The target is a Knr4/Smi1-like domain-containing protein from Dysgonomonas.

Target sequence: MTSPYHKFLELFRANEYKIKHGKKGVVKQEWIDYTEQELGFPLPDSYKWWSKEFEYFKVEDEYVKYVSPPENYNIADIDSLLYLYKSQTINSPLSQNELTILEEGEGDALYYFLIEPGLKGNEYKVFCRDYMNEDDDFYADDFFKFLEMKIHQMK

Starting minibinder sequence: LEKLTPVPVNSVEELKAERDRFERVLSELVREFPKAADRKAEFLARLDEYIREAEAVEDPAARLKKTKKVYQMGLTRALRIIKDAEEEAAQ

The predicted pose of the binder on its target:
């Protein structure tokens, strides 16, 4: 039986030539724990594993939102998962159960985890929203499927 | 370069003040990174369009909601322009 992690690694290896990514081991468990504490809900197991394995992906010149280094917790970084979430909630039309993981078109569209307690491995569904029109569409069943779809859209 | 920290925005007037702050910061950025000039101009033109749309909303609750959305979009785009310019310069 092939695990979802092995299937994702096969996809990644086949497409690594077009994926800009960071390094394994840069993201520490301590950074993930702090992020979950500040969010008030757990991150998906797949996302936490991906963070420790790759640090970040850049897909079509856009960062998948990443776990920030400790020295960057309070500096403006709109590609930081936690910074963006906090920024969006000050005035935000987004609810507190919507965690943005990718922005496209210079912020015209975004993809987010719809946070729901009790899911196996915290594998939240991914939705896509036109930021100005608030048209919410289901996009992917989980983070690995979201990445797969984005990788396949790349040339 | 002035930091664009998020602030509460509770009126179109406050949104316009933030728009002017974005313009000042991006003008300073363009002096250092002239290649950002076109992106600044397009951003501000589109932001001004969204501000006019928000200002035209008659219902006060709906106007405030749209004003906050326009602020968040504007802040995010301004920060993206800054980050992209700084990353390009560091290569």
């Amino acid at each position: 039986m092939t695990s979802p992690y092995h299937k994702f690694l096969e996809l990644f290896r086949a497409n690594e030539y077009k994926i800009k990514h960071g390094k394994k081991g840069v993201v520490k468990q301590e950074w993930i724990d702090y992020t979950e504490q500040e969010l008030g809900f757990p991150l998906p197991d797949s996302y936490k594993w991906w963070s420790k394995e790759f640090e970040y992906f850049k897909v079509e010149d856009e960062y998948v939102k990443y776990v920030s280094p400790p020295e960057n917790y309070n500096i403006a970084d709109i590609d930081s998962l936690l910074y963006l979430y906090k920024s969006q909630t000050i005035n935000s039309p987004l609810s507190q159960n919507e965690l943005t993981i990718l922005e496209e078109g210079e912020g015209d569209a975004l993809y987010y985890f719809l946070i729901e307690p009790g899911l196996k491995g915290n594998e939240y569904k991914v939705f896509c929203r036109d930021y100005m029109n608030e048209d919410d569409d289901f996009y992917a069943d989980d983070f690995f499927k979201f990445l797969e779809m984005k990788i396949h859209q790349m040339k | 370069l002035e930091k664009l920290t998020p602030v509460p925005v509770n009126s179109v007037e406050e949104l316009k003040a933030e728009r002017d702050r974005f313009e000042r910061v991006l003008s300073e950025l363009v002096r250092e990174f002239p290649k950002a000039a076109d992106r600044k101009a397009e951003f501000l033109a589109r932001l001004d369009e969204y501000i006019r749309e928000a200002e035209a909303v008659e219902d006060p609750a709906a106007r405030l909601k749209k004003t906050k959305k326009v602020y968040q979009m504007g802040l995010t785009r301004a920060l993206r322009i800054i980050k992209d310019a700084e990353e390009e310069a560091a290569q």

All structures and outcomes here were predicted rather than measured, and real binding may differ.

The first round tried Val9Gln in a loop near the binder's N-terminus, where the valine's backbone hydrogen-bonded to the target's Asn91. The swap was computed to be unfavorable, and the starting design remained the current lead. Glutamine kept the backbone bond and leaned against Asn91, but the binder's Lys68 lost its hydrogen bond to that residue, and its Pro6 left the target's Tyr83. The longer side chain may have unsettled its neighbors.

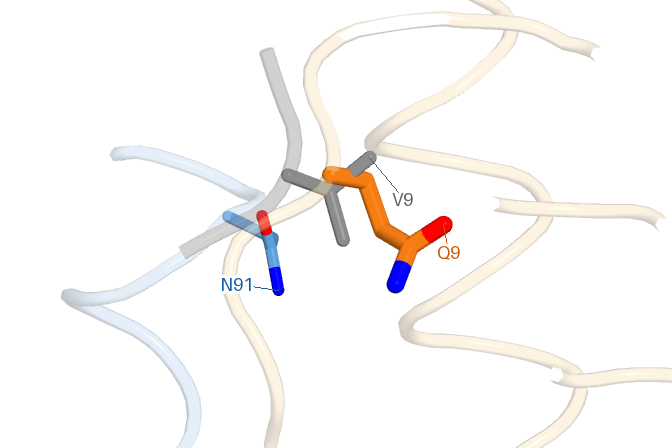
Val9Gln beside the target's Asn91, with the old side chain in gray, the new one in orange and the target in blue. Here and below, any dashes link polar atoms that lie close in one sampled model; the text goes by what most predictions agree on, which may be fewer bonds.

Next came Pro8Gly + Arg39Glu + Met73Phe. Pro8 had rested on the target's Ile90, Arg39 in helix 2 had formed a salt bridge with its Glu106, and Met73 in helix 3 had lain against its Tyr131. The combination was computed to be neutral and was not kept. Gly8 only grazed the target, Glu39 found no partner, and the binder's Arg77 lost its bonds to the target's Glu106 and Asp108. Phe73 covered both Tyr131 and Met132 of the target, which perhaps offset those losses.

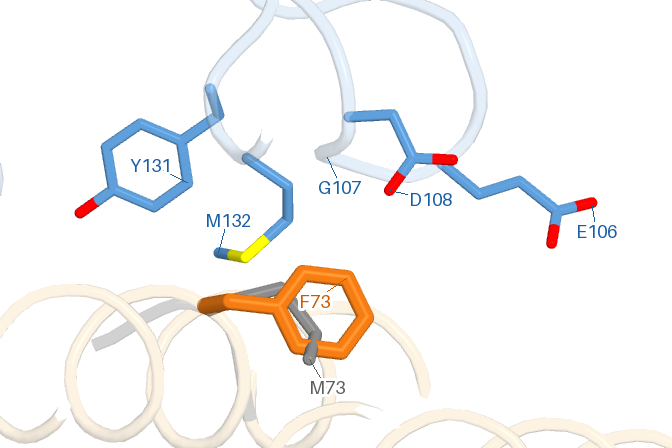
Met73Phe with the target's Glu106, Asp108, Tyr131 and Met132.

Round three tested Thr76Asp in helix 3, where threonine only brushed the target's Ile78, Leu84 and Glu103. This was computed to be favorable and became the current lead. Aspartate hydrogen-bonded to the target's Gln88, and the binder's Gln72 gained contact with the target's Pro93. A carboxylate is a good acceptor for a glutamine amide, and that bond apparently outweighed any repulsion from nearby Glu103.

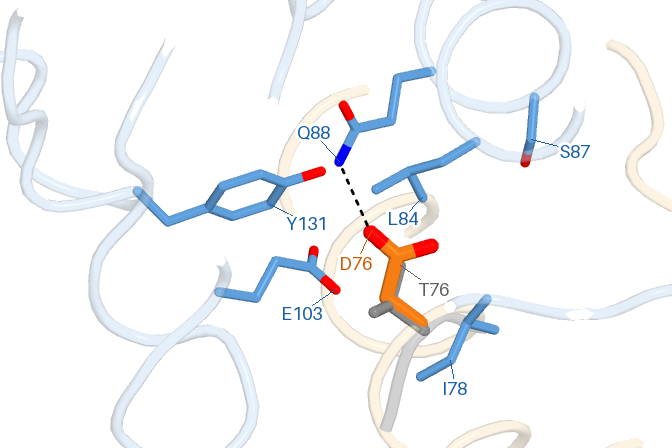
Thr76Asp among the target's Ile78, Leu84, Gln88 and Glu103.

In Pro6Leu + Pro8Leu + Gln72Lys, the outgoing prolines had lain along the target's Tyr83, Ser87 and Ile90. Gln72, in helix 3, had hydrogen-bonded to the target's Ser87 while touching its Gln88, Pro93 and Tyr131. The computed effect was strongly unfavorable. Lys72 formed a salt bridge with the target's Glu103, but of the old partners it kept only Gln88, and the binder's Asp76 lost its hydrogen bond. Both leucines made less contact than the prolines. A floppier loop and the broken polar bonds could each have contributed.

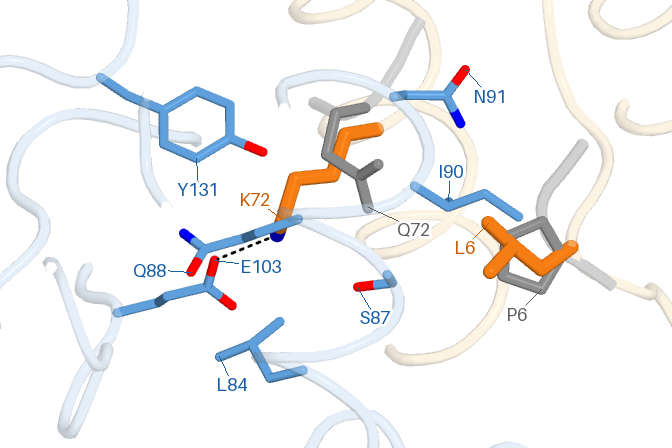
Gln72Lys and Pro6Leu with the target's Ser87, Gln88, Ile90 and Glu103.

Round five made Lys66Ser + Lys68Ala + Met73Arg, all in helix 3. Lys66 had hardly reached the target's Met132, Lys68 had hydrogen-bonded to its Asn91, and Met73 had sat against its Tyr131 and Met132. The set was computed to make little difference, so the current lead stood. Ser66 had no lasting contact, and Ala68 touched Asn91 without the bond. Arg73 stayed on Tyr131 and traded Met132 for a salt bridge with the target's Asp108, so gains and losses may have balanced.

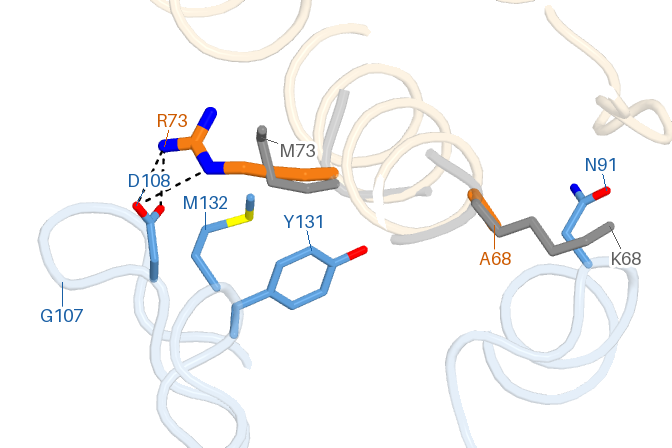
Met73Arg and Lys68Ala with the target's Asn91, Asp108, Tyr131 and Met132.

Lys69Ile then removed a helix 3 lysine that formed a salt bridge with the target's Glu134. It was computed to be neither favorable nor unfavorable and was set aside. Isoleucine nestled against the target's Pro93, Tyr131 and Glu134, suggesting that nonpolar contact could stand in for the charge pair.

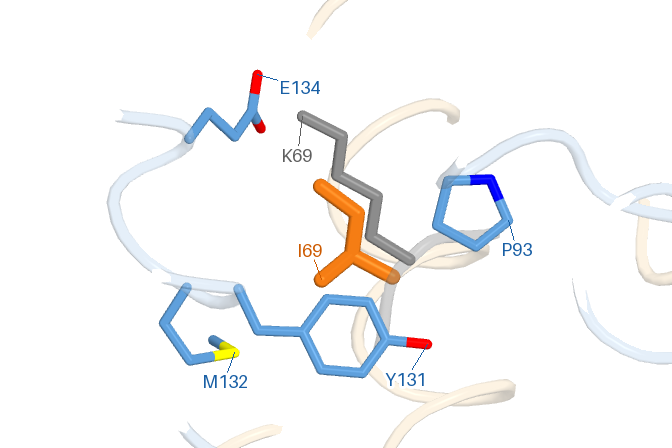
Lys69Ile beside the target's Pro93, Tyr131 and Glu134.

Round seven combined Val7Ile + Tyr50Asn + Gln72Thr. Val7 had bonded through its backbone to the target's Asn91, Tyr50 in helix 2 had leaned on the target's Met132, and Gln72 had supplied the bond to its Ser87. Together they were computed to be unfavorable. Ile7 preserved the backbone bond, but Asn50 lost Met132, and Thr72 gave up the target's Ser87 and Tyr131. The binder's Asp76 again parted from the target's Gln88. New backbone bonds elsewhere seemingly could not make up for the shorter reach at positions 50 and 72.

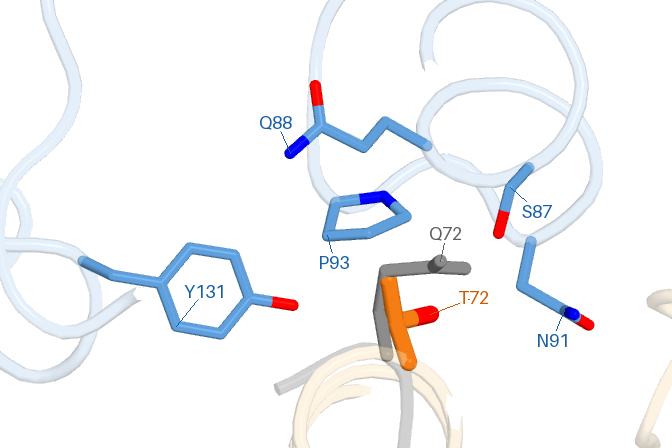
Gln72Thr with the target's Ser87, Gln88, Pro93 and Tyr131.

Aromatic rings were introduced with Val9Tyr + Leu79Tyr + Arg80Phe. Val9 had made its backbone bond to the target's Asn91. In helix 3, Leu79 had touched the target's Ile78 and Tyr83, while Arg80 had paired with the target's Asp79, close to the like charge of the target's Lys65. The result was computed to be very unfavorable. Tyr79 met the target's Ala76 and Ile78, and Phe80 its Ile78, Glu103 and Glu106. However, binder positions 7, 9 and 68 all lost their hydrogen bonds to Asn91, a plausible source of the decline.

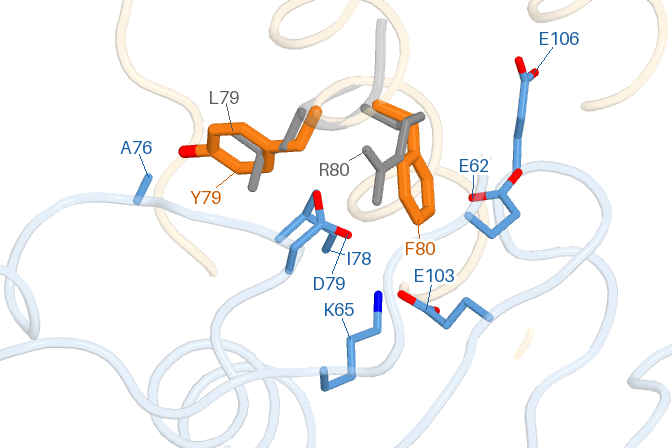
Arg80Phe and Leu79Tyr around the target's Ala76, Ile78, Asp79, Glu103 and Glu106.

Round nine tried Gln72Glu + Asp76Lys + Arg80Gln, replacing the partners of the target's Ser87, Gln88 and Asp79, respectively. This was computed to be highly unfavorable. Lys76 formed a salt bridge with the target's Glu103, and Gln80 rested on its Ile78, but Glu72 was left with only a glancing contact. Pairing with Glu103 apparently did not compensate for losing all the earlier bonds.

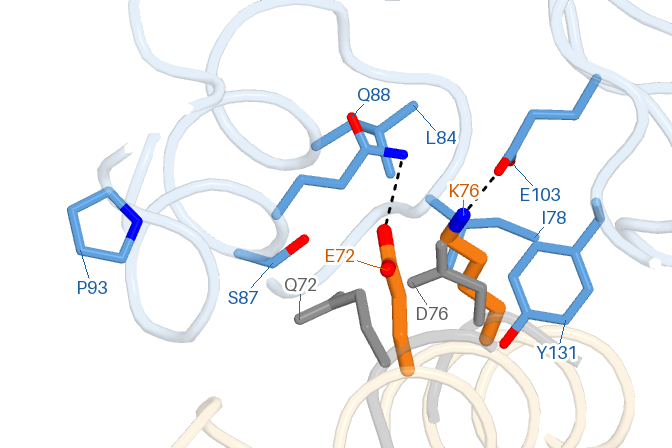
Asp76Lys and Gln72Glu with the target's Ile78, Ser87, Gln88 and Glu103.

Tyr50Lys + Lys68Gln + Arg80Met followed. Tyr50 had contacted the target's Met132, Lys68 had bonded to its Asn91, and Arg80 had sat between its Asp79 and Lys65. The trio was computed to be favorable and became the current lead, with Asp76 retained. Lys50 and Gln68 still touched the same partners, although the hydrogen bond at 68 was gone. Met80 lay across the target's Ile78, Glu103 and Glu106, and the binder's Glu87 settled against the target's Tyr63. Removing the repulsion from the target's Lys65 may have helped, but phenylalanine and glutamine had also removed it, and none of these swaps was tested alone.

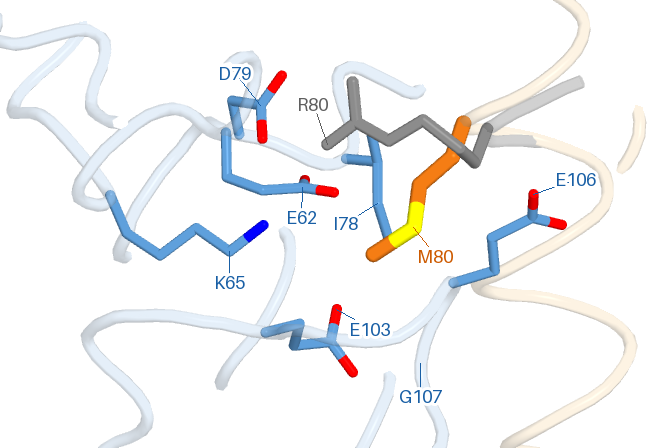
Arg80Met among the target's Lys65, Ile78, Asp79, Glu103 and Glu106.

Round eleven made Val70Met in helix 3, where valine touched the target's Met132. The computed effect was neutral, leaving the current lead in place. Methionine made no stable contact with the target, which suggested that this position contributed little.

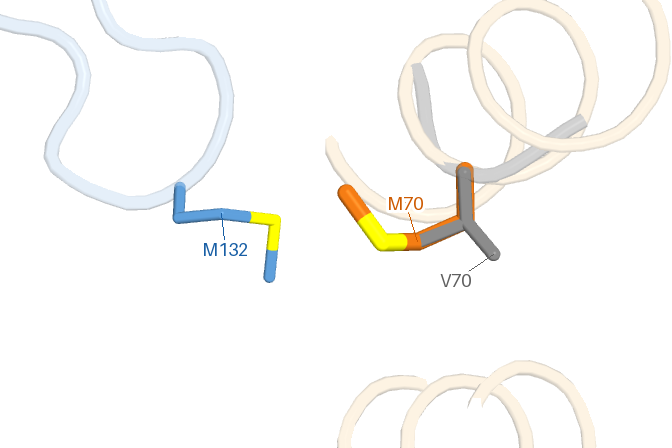
Val70Met near the target's Met132.

Before Arg46Gln + Lys65Phe + Leu79Met, Arg46 in helix 2 had formed a salt bridge with the target's Asp108. In helix 3, the binder's Lys65 had skimmed the target's Glu134, and Leu79 had rested on its Ile78 and Tyr83. The swaps were computed to be unfavorable. Phe65 found the target's Leu94, and Met79 added its Ala76 and Asp77. Gln46 lost hold of the target, however, and the binder's Lys69 left Glu134 and came near the target's positive Arg129. The lost charge pairs probably outweighed the added packing.

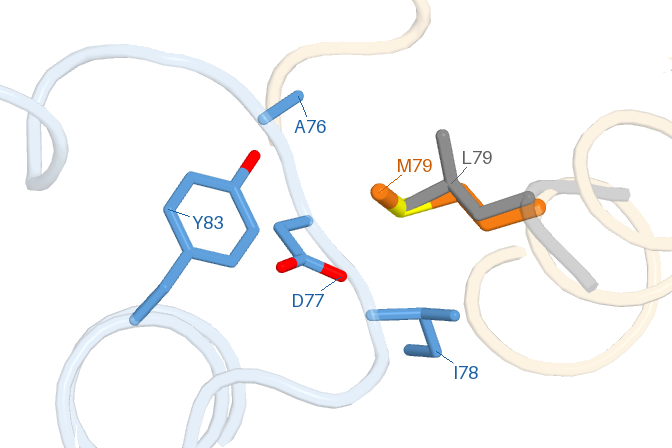
Leu79Met against the target's Ala76, Asp77, Ile78 and Tyr83.

Round thirteen tested Lys69Tyr + Asp76Asn + Lys83Tyr. Lys69 had paired with the target's Glu134 and Asp76 with its Gln88, while Lys83 in helix 3 had bridged its Asp77 and Asp79 and hydrogen-bonded to its Tyr66. The outcome was computed to be strongly unfavorable. The binder shifted on the target, with Tyr69 bonding to the target's Glu103, Asn76 to its Tyr83 and Ser87, and the binder's new Tyr83 touching the target's Ile75. Removing these charged anchors together may have let the helix slide.

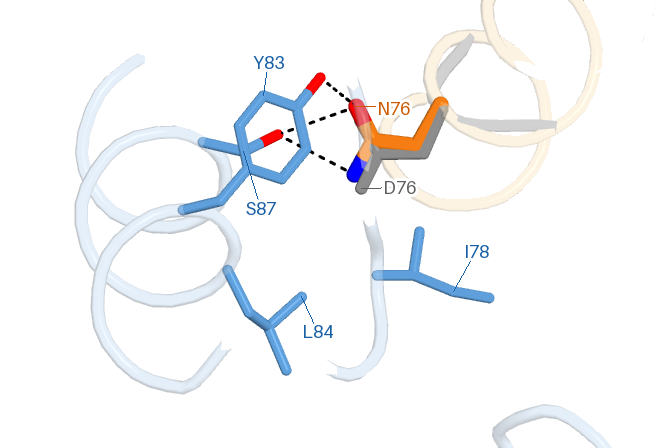
Asp76Asn in the superimposed designs, with the target's Ile78, Tyr83, Leu84 and Ser87.

Lys65Tyr, made alone, replaced the binder lysine that only just reached the target's Glu134. It was computed to be severely unfavorable, and no reliable binding arrangement emerged. The lysine's slight contact did not explain this, although phenylalanine here had also been part of an unfavorable set, hinting that rings fit poorly.

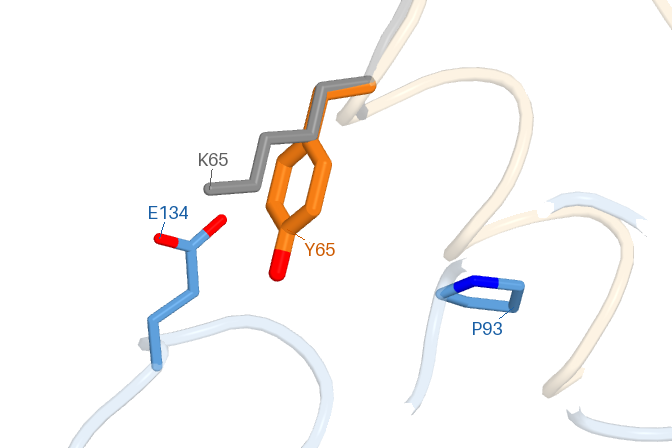
Lys65Tyr overlaid on the earlier complex, near the target's Pro93 and Glu134.

Round fifteen isolated Gln72Glu, at the residue that bonded to the target's Ser87 and touched its Gln88, Pro93 and Tyr131. This too was computed to be very unfavorable, and the binder's placement became uncertain. Glutamate has nearly glutamine's shape, but its charged side chain cannot donate a hydrogen bond. Together with the lysine and threonine variants, this suggested a site suited to a neutral amide of glutamine's length.

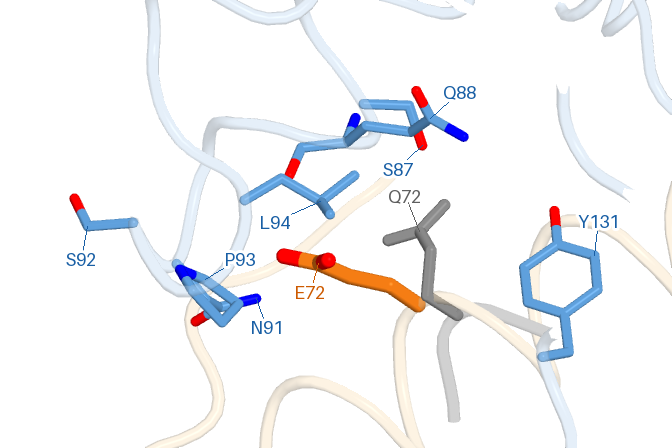
Gln72Glu among the target's Ser87, Gln88, Pro93 and Tyr131.

Gln91Arg changed the binder's C-terminal residue, which had made only faint contact with the target's Lys20. The swap was computed to be neutral and was not adopted. Arginine found no regular partner, as might be expected at the edge of the interface.

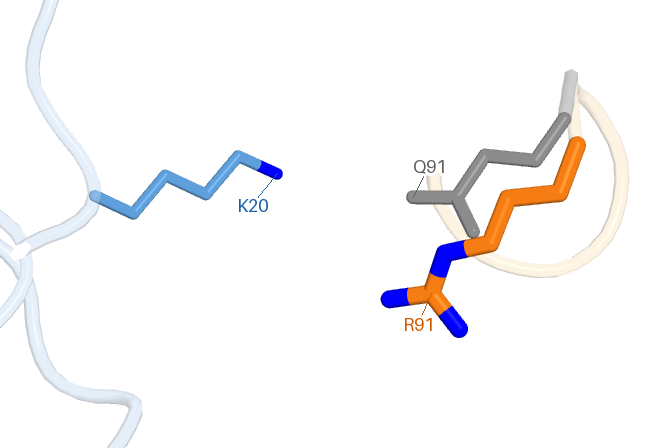
Gln91Arg near the target's Lys20.

The best design overall was therefore that of round ten, carrying Tyr50Lys + Lys68Gln + Thr76Asp + Arg80Met. It was computed to be far more favorable than the start, with a confidently predicted interface.

Final sequence: LEKLTPVPVNSVEELKAERDRFERVLSELVREFPKAADRKAEFLARLDEKIREAEAVEDPAARLKKTQKVYQMGLDRALMIIKDAEEEAAQ

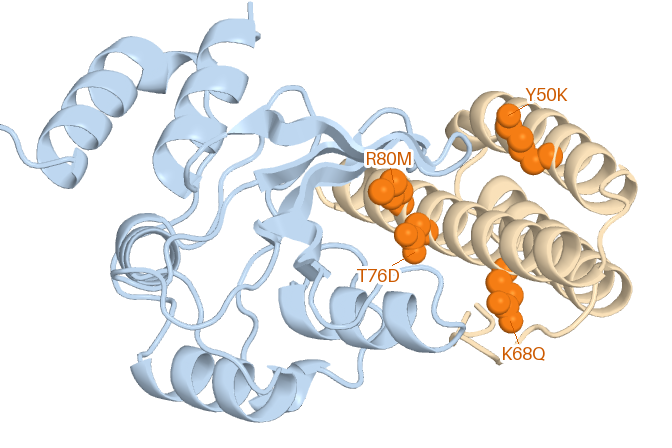
The whole final complex, with the target in pale blue, the binder in pale orange and the changed side chains as orange spheres.

For this target, the predictions favored an interface centered on the binder's helix 3, with neutral Gln72 bonding to the target's Ser87 and Asp76 to its Gln88. These two had the clearest support from single swaps. Around them, the best design placed nonpolar Leu79 and Met80 on the target's Ile78, and Met73 on its Tyr131 and Met132. Positive side chains met the target's acids, with binder Arg39 at Glu106, Arg46 and Arg77 at Asp108, Lys69 at Glu134, and Lys83 at Asp77 and Asp79. The binder's N-terminal loop added Pro6 packing and backbone bonds from Val7 and Val9 to the target's Asn91.

The predictions tolerated isoleucine at binder position 69 and some variation at 68, 70, 73 and 91. They disfavored glutamate at 72, tyrosine at 65 and glutamine at 9. With less certainty, since the swaps came in groups, they also argued against other replacements of Gln72 or Asp76, removing the loop prolines together, and giving up several salt bridges for extra packing.